A minibinder for the small subunit of carbon-monoxide dehydrogenase

The surface covered by this binder, on the small subunit of bacterial carbon-monoxide dehydrogenase, is made of helices and loops in which alanines, leucines and glycines lie among acidic residues. The binder has 63 residues. All structures and binding outcomes described here are computer predictions, not measurements.

Target sequence: MNVRFTVNGRTHRIDVEPRTSLADALRDRLGLTGTTLGCEHGVCGSCTVLVDGTAVRSCLTLAVQAEGADIRTVEGLADGDELHPLQEAFAAEHALQCGFCTPGFLMLLAGALAEEPELDRDERRLDAVLASNLCRCTGYAGIRRAAARAAERMRADGD

Starting binder sequence: PSIFKYFDDESIKKNPKAFKRLLKLMGQKEEFKSAEELVKFLKENPQYDKIALIFPPSYFKNQ

Predicted complex (target, then binder):
Amino acid sequence: MNVRFTVNGRTHRIDVEPRTSLADALRDRLGLTGTTLGCEHGVCGSCTVLVDGTAVRSCLTLAVQAEGADIRTVEGLADGDELHPLQEAFAAEHALQCGFCTPGFLMLLAGALAEEPELDRDERRLDAVLASNLCRCTGYAGIRRAAARAAERMRADGD
Amino acid sequence: PSIFKYFDDESIKKNPKAFKRLLKLMGQKEEFKSAEELVKFLKENPQYDKIALIFPPSYFKNQ
Repeated sequence: MNVRFTVNGRTHRIDVEPRTSLADALRDRLGLTGTTLGCEHGVCGSCTVLVDGTAVRSCLTLAVQAEGADIRTVEGLADGDELHPLQEAFAAEHALQCGFCTPGFLMLLAGALAEEPELDRDERRLDAVLASNLCRCTGYAGIRRAAARAAERMRADGD
Repeated sequence: PSIFKYFDDESIKKNPKAFKRLLKLMGQKEEFKSAEELVKFLKENPQYDKIALIFPPSYFKNQ
């Protein structure tokens, strides 16, 4: 089946089998291996990307279901040499240990903070968002601090 | 794995501001006079390989 979508600002037209996951298309056809595959059951959230600005688990999404979508992966989070506030915040707050879960949390929070700029000010809501992704080697305290730091920066940088 | 498993020297040289900024935020205080010094430092200090998880290359070849 032929599918067309935009990934990180670039339009792609690829031919995929009907059951090809979005994660497999991004990794194997487009070479975007920053999207990690932790559990392949959608529980861990390591495969999280943005589809039309909304965080989704790319391992649970068919590539053909993403027809016409605007997709953003961790490779597209920075603007060239200009880092996203979340990338800076994760570095500053030491929000990674083994890092396997890091791309998924970055994309999860990028989508969530864009939708809810005050997310960091509601601890229960922030914890509910973070709980969608499993981290086995990094405690959530660093990720919470990184989310708060990034949210403040994103609010200050504008709307 | 080493950051150079995911990046080549030219990839680092194309994004020197981003790499310098991430290193500074992670506690590195050293100043780099050239992109070549930055590449050498990253090769000698594999504890920073995790930068690839925060800022992965978007241009792994896939022809």

In the binder's second helix, K17 and A18 form backbone hydrogen bonds to target D81, R21 makes a salt bridge with target E88, and L22, L25 and M26 cover target L83, A91 and A92. In the fourth helix, K50, L53 and I54 lie against target Q87, L96, G99 and their neighbours, and the tail that follows reaches target V74 and E75. Each mutant is made from and compared with the current lead, initially this starting design.

The first mutant combines K20I, L53H and F60Y and outperforms the start in silico. L53 lay against target G99 and T102, whereas H53 meets G99, F100 and P103, where a flat, polar ring may suit the exposed backbone. Binder Y60 grazes target R10, and position 20 makes no lasting contact. Elsewhere, binder N15 settles against target G80. The credit cannot be divided among the mutations, and all three pass into the current lead.

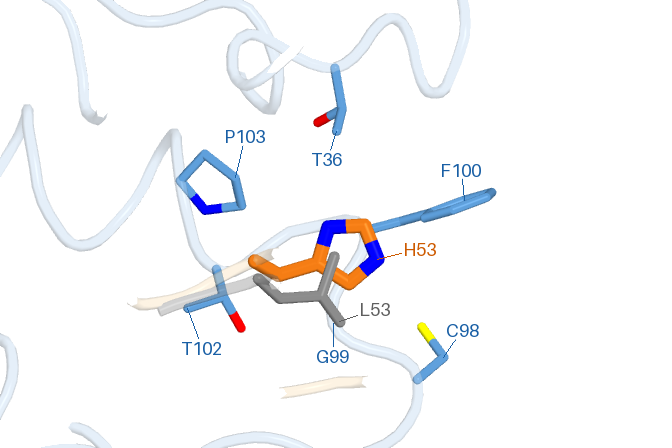
L53H, with the old side chain in gray, the new one in orange, and target residues including G99, F100, T102 and P103 in blue. Dashes in these pictures mark polar contacts in a single prediction; the text counts only contacts that most of the models share.

L25V with Q63M comes out far behind in the prediction. Binder L25 rests on target E88, A91 and A92, while Q63 only brushes target R10. Valine is shorter than leucine and less suited to a helix, which may matter here, but the mutant cannot be placed reliably on the target, so its contacts are unknown.

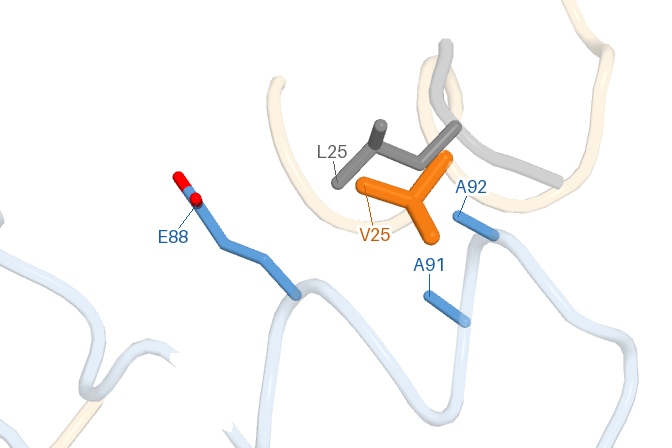
L25V overlaid on the lead's pose, beside target E88, A91 and A92.

The pair A18F and P56E underperforms heavily in silico. No dependable complex emerges, but the old contacts suggest two difficulties. Binder A18 sits against target D81 and L83, perhaps leaving little room for a ring. Binder P56 lies on target G34, V74 and E75, where a glutamate would face a like charge.

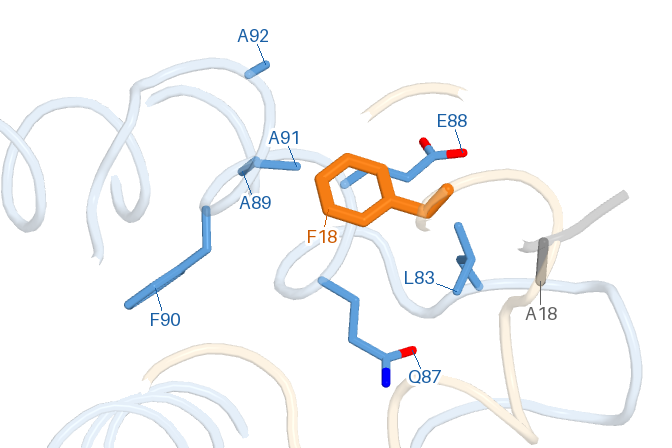
A18F overlaid on the lead's pose, near target L83, Q87 and E88.

Together, R21V, H53F and K61H fall far behind in the prediction. Valine cannot keep the salt bridge from binder R21 to target E88, and phenylalanine removes the polar ring atoms beside target G99. Binder K61 has no regular partner in this lead. Either of the first two changes could be responsible, although the mutant's placement is too uncertain to tell.

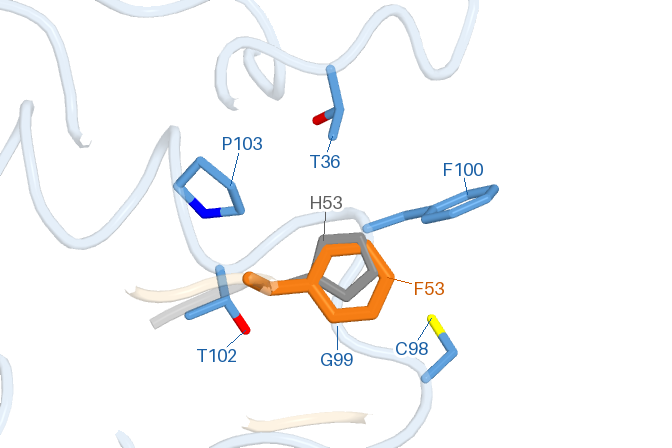
H53F superimposed on the lead's pose, with target G99, F100 and P103.

A mutant carrying L22Q, L25W and P56G also underperforms by a wide margin in silico, and its binding arrangement is unresolved. Glutamine puts a polar group where binder L22 met target L83, tryptophan adds bulk over target A91 and A92, and glycine removes the rigid ring that lay on target V74. Any of these could disturb the nonpolar fit.

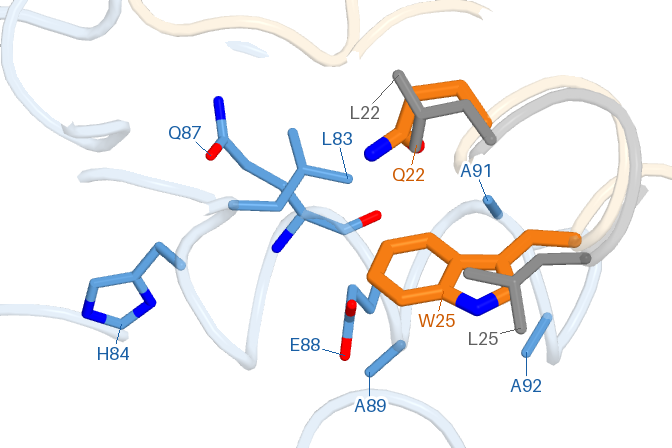
L25W and L22Q overlaid on the lead's pose, facing target L83, E88, A91 and A92.

R14 and A58 are introduced by K14R and S58A, and this mutant comes out ahead in the prediction. Binder S58 had no settled contact, but alanine rests against target E75, plausibly on the nonpolar part of its side chain. Position 14 only skims target D81 with either residue. The tail also engages further along: Y60 hydrogen-bonds to target N8, and K61 bonds to the backbone of target D28 and touches R29. A better seated tail is a reasonable explanation, and both mutations join the current lead.

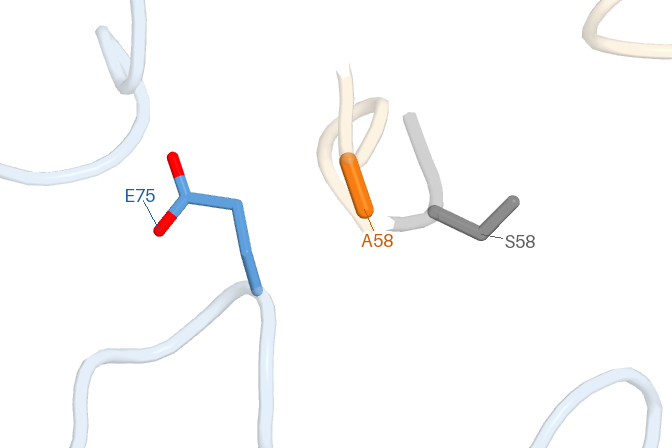
S58A beside target E75.

With E30K, K50G and Y59K, the binder outperforms the current lead in silico. Glycine gives up most of the contact that K50 made with target L96, while binder I54 gains contact with target F90 and binder K61 leaves target R29. Position 30 stays off the interface and position 59 at its fringe. Removing the long lysine may let the fourth helix settle, or the added net positive charge may suit this acidic site. All three mutations are carried forward.

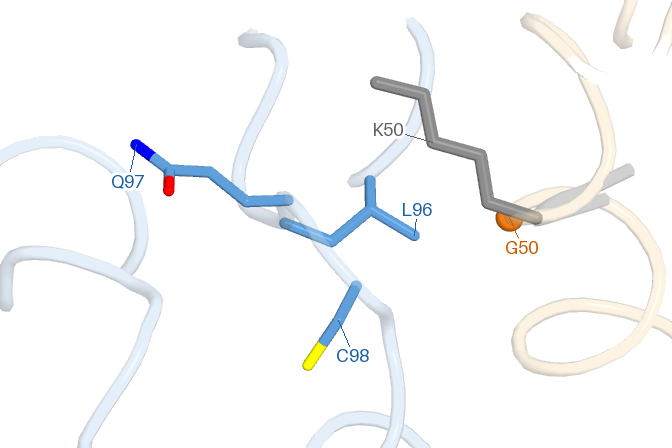
K50G beside target L96, Q97 and C98.

N15A and L25D leave the design far behind in the prediction. Alanine loses the hydrogen bond from binder N15 to the backbone of target G80. Binder D25 still meets target A91 and A92 but no longer E88, and a carboxylate is probably a poor match for methyl groups with an acid beside them.

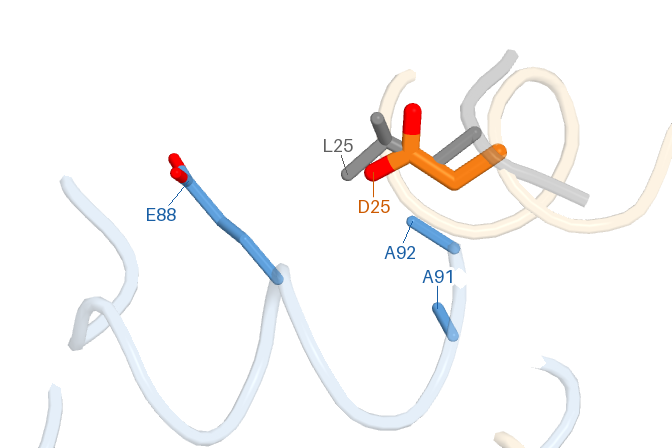
L25D opposite target E88, A91 and A92.

Combining K5D with Y60F gives a mutant that greatly underperforms in silico. Binder F60 keeps the contacts with target R10 and L32 and adds V7 and H12, but it lacks the hydroxyl to bond with N8. Binder A58 also loses target E75. The hydroxyl may help position the tail, although a charge effect from D5, which has no stable contact, cannot be excluded.

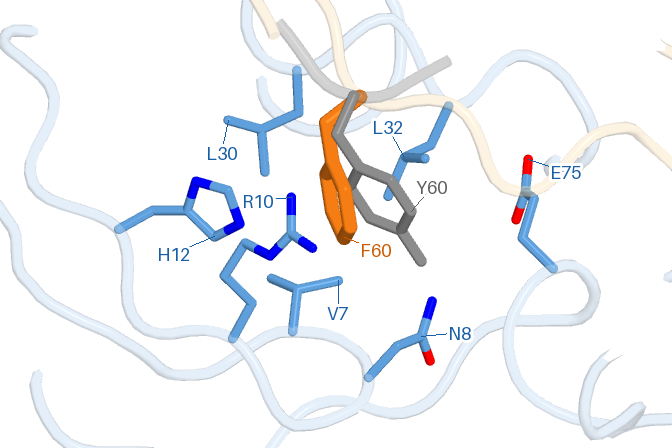
Y60F among target V7, N8, R10, H12 and L32.

The mutant N15K, L25V, K61N comes out behind in the prediction. Binder K15 touches target G80 without the hydrogen bond, and V25 reaches target A91 and A92 but not E88. Binder N61 loses the bonds that K61 made to the backbones of target D28 and L30. The setback is smaller than with the earlier L25V mutant, a reminder that the cost of a combination cannot be assigned to one member.

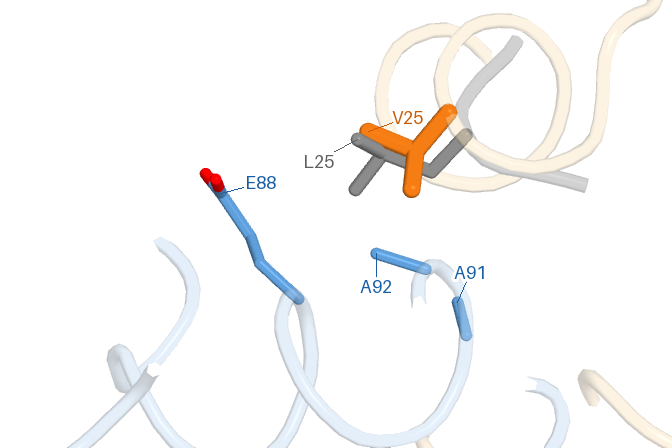
L25V against target E88, A91 and A92.

R14T, N15T and I54G together underperform severely in silico. In the lead, binder I54 nestles among target Q87, F90, A91 and L96. Glycine would leave this largely hydrophobic space empty and could loosen the helix, while N15T may disturb the bond to target G80. These are inferences from the old contacts, since the mutant yields no trustworthy complex.

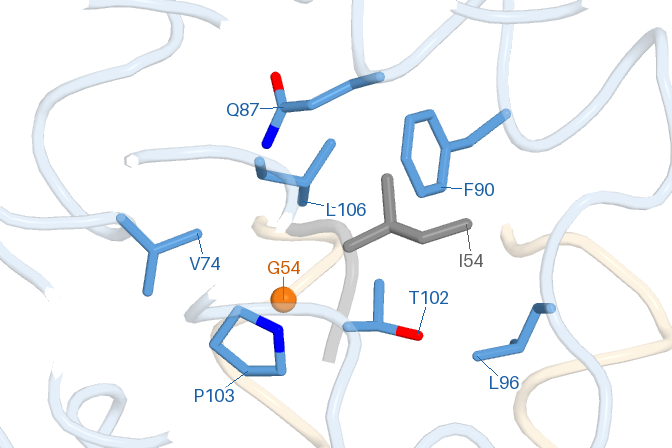
I54G with target Q87, F90, L96 and neighbouring residues.

The prediction puts N15H, H53Q and Y60F behind the current lead. Binder H53 hydrogen-bonds to the backbone of target G99 in this lead; glutamine loses that bond and shifts from target P103 to T102. Binder H15 stays against target G80 without bonding to it, and F60 has no persistent contact this time. Each mutation removes a hydrogen bond, which suggests that geometry matters as well as polarity.

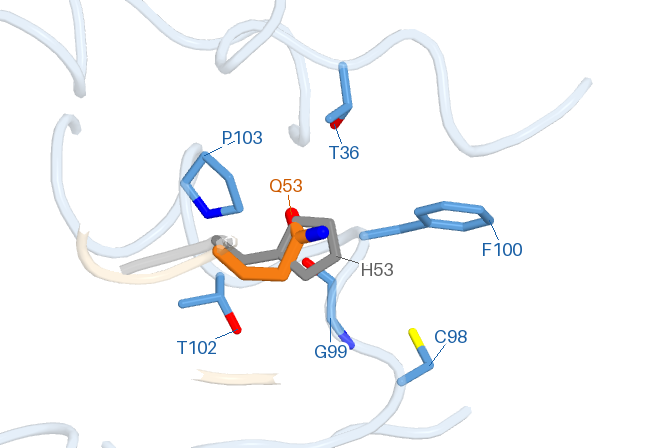
H53Q beside target G99, T102 and P103.

A18S, H53V and Q63E come out far behind in the prediction, with no clear placement on the target. Serine brings a hydroxyl to where binder A18 met target L83, and the valine side chain cannot replace histidine's bond to target G99. Binder Q63 only brushed target H12 and R13, so its contacts offer little explanation.

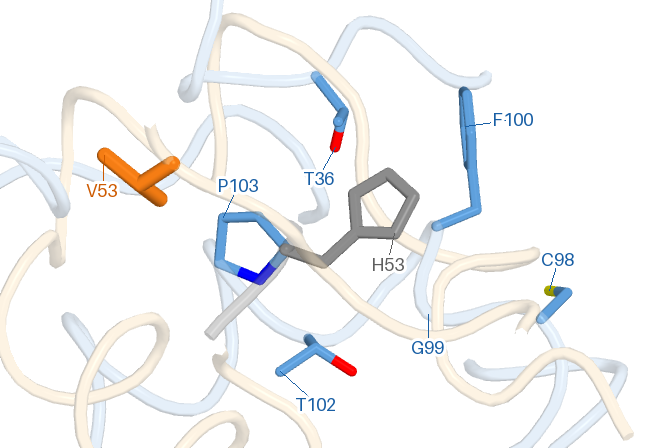
H53V overlaid on the lead's pose, near target G99, F100 and P103.

Introducing A18K, Y60A and Q63M makes the binder underperform sharply in silico. Binder K18 keeps contact with target D81 and L83 and bonds to the backbone of G80, but binder N15 and K17 lose their own bonds to that loop. The new bond thus seems to come at its neighbours' expense. In the tail, A60 gives up target N8 and L32, and position 63 remains peripheral.

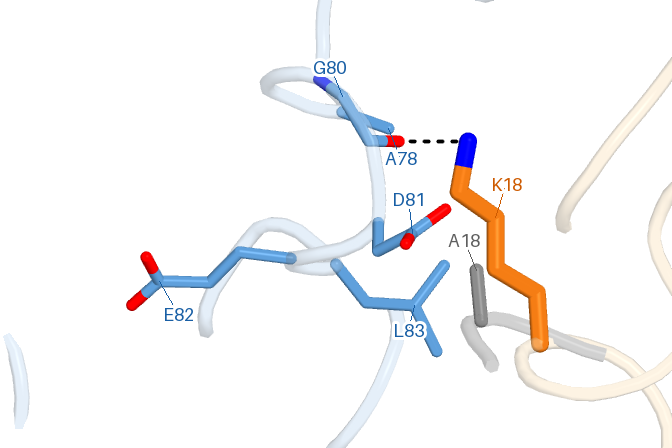
A18K next to target G80, D81 and L83.

R14Y with A58K finishes behind the current lead in the prediction. Although lysine might be expected to pair with target E75, binder K58 hardly reaches the residue on which alanine rested. Position 14 still only grazes target D81, and binder I54 loses contact with target F90. Nearby opposite charges do not guarantee a salt bridge.

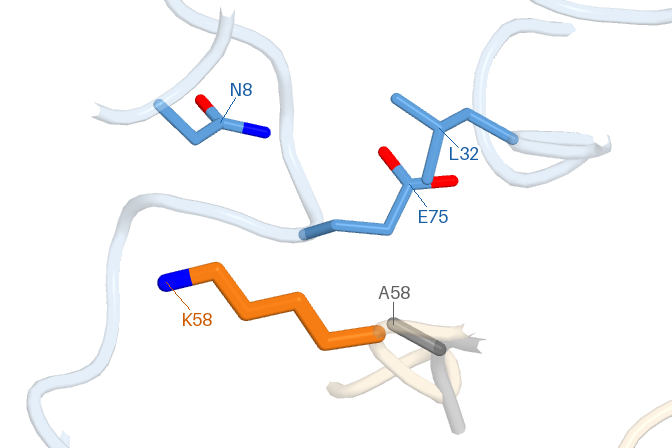
A58K with target N8, L32 and E75.

The combination A18G, R21Y and A58V underperforms by a large margin in silico. Binder G18 loses target D81 and keeps only a faint touch on L83. Binder Y21 lies against target L83 and E88, replacing the salt bridge with a hydrogen bond. Because V58 preserves the contact with target E75, the changes in the second helix are the likelier causes.

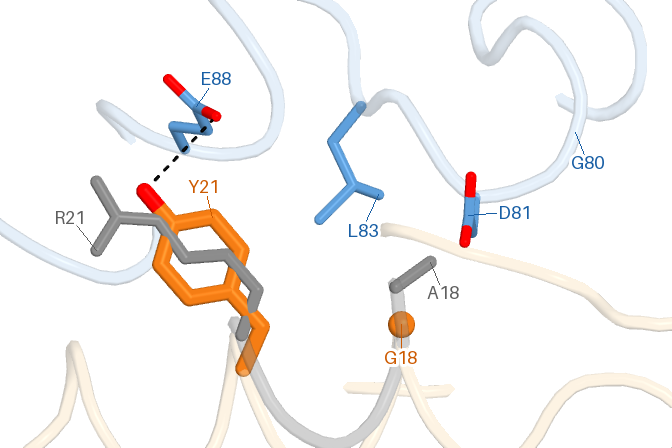
R21Y and A18G facing target G80, D81, L83 and E88.

N15H and H53Q, now paired with K59F, come out far behind in the prediction. The bonds to target G80 and G99 disappear as before. Binder F59 loses lysine's marginal contact with target L30 and G31, while A58 leaves target E75 and K61 loses its bond to target D28. A loosened tail may explain why this mutant fares worse than its counterpart with Y60F.

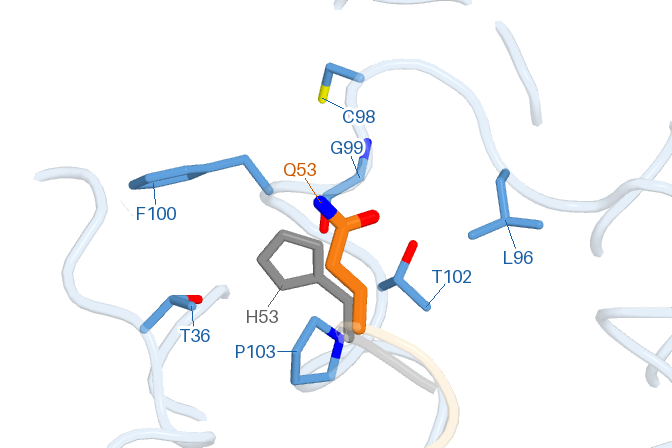
H53Q among target L96, G99, T102 and P103.

A mutant with N15Q, R21Q and F55S strongly underperforms in silico. Binder Q15 keeps an amide but misses the bond to target G80, and Q21 retains target L83 without the salt bridge to E88. Serine scarcely reaches target A78 and L83, which binder F55 covered, and I54 loses target F90. Polar and hydrophobic losses probably both contribute.

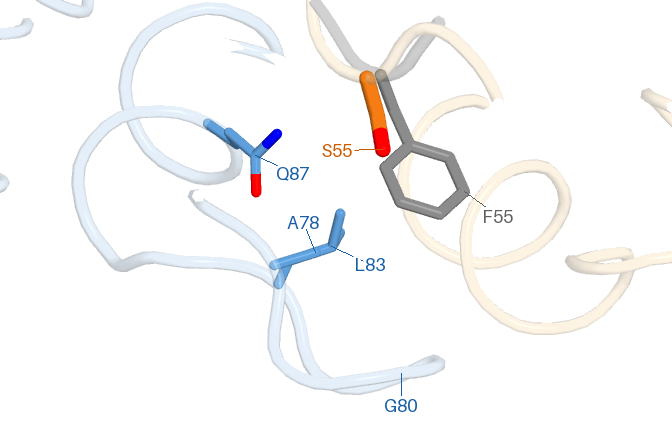
F55S beside target A78, L83 and Q87.

The best design overall carries K14R, K20I, E30K, K50G, L53H, S58A, Y59K and F60Y. It far outperforms the start in silico, and its interface is predicted with confidence.

Final binder sequence: PSIFKYFDDESIKRNPKAFIRLLKLMGQKKEFKSAEELVKFLKENPQYDGIAHIFPPAKYKNQ

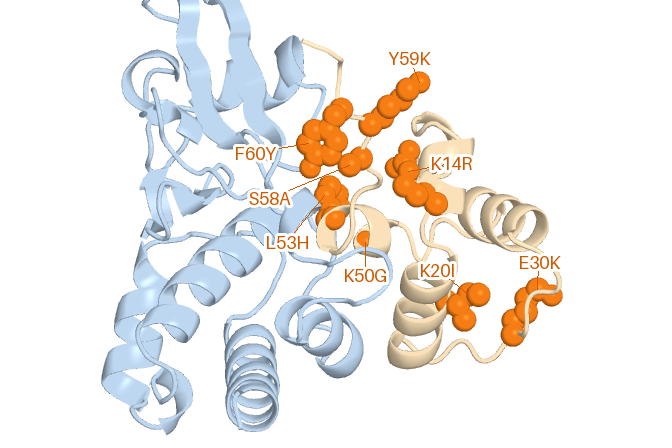
The final complex, with the target in pale blue, the binder in pale orange and side chains that differ from the start as orange spheres.

The predictions favor a hydrophobic centre, with binder L22 and F55 on target L83, L25 and M26 around target A91, and I54 against target F90 and L96. Small side chains appear to suit binder position 18, beside target D81, and position 58, beside target E75. The best design has alanine at both, along with P56 on target V74.

Around this centre, they favor well placed polar groups: binder N15 for the backbone of target G80, R21 for target E88, H53 for the backbone of target G99, Y60 for target N8 and K61 for the backbone of target D28. Since the mutations were tested in groups, each preference is an inference. On that evidence, the changes to avoid are shrinking the central hydrophobic residues or making them polar, replacing the alanine at position 18, removing the positive charge at position 21, and trading away the hydrogen bonds at the rim, even for similar-looking side chains.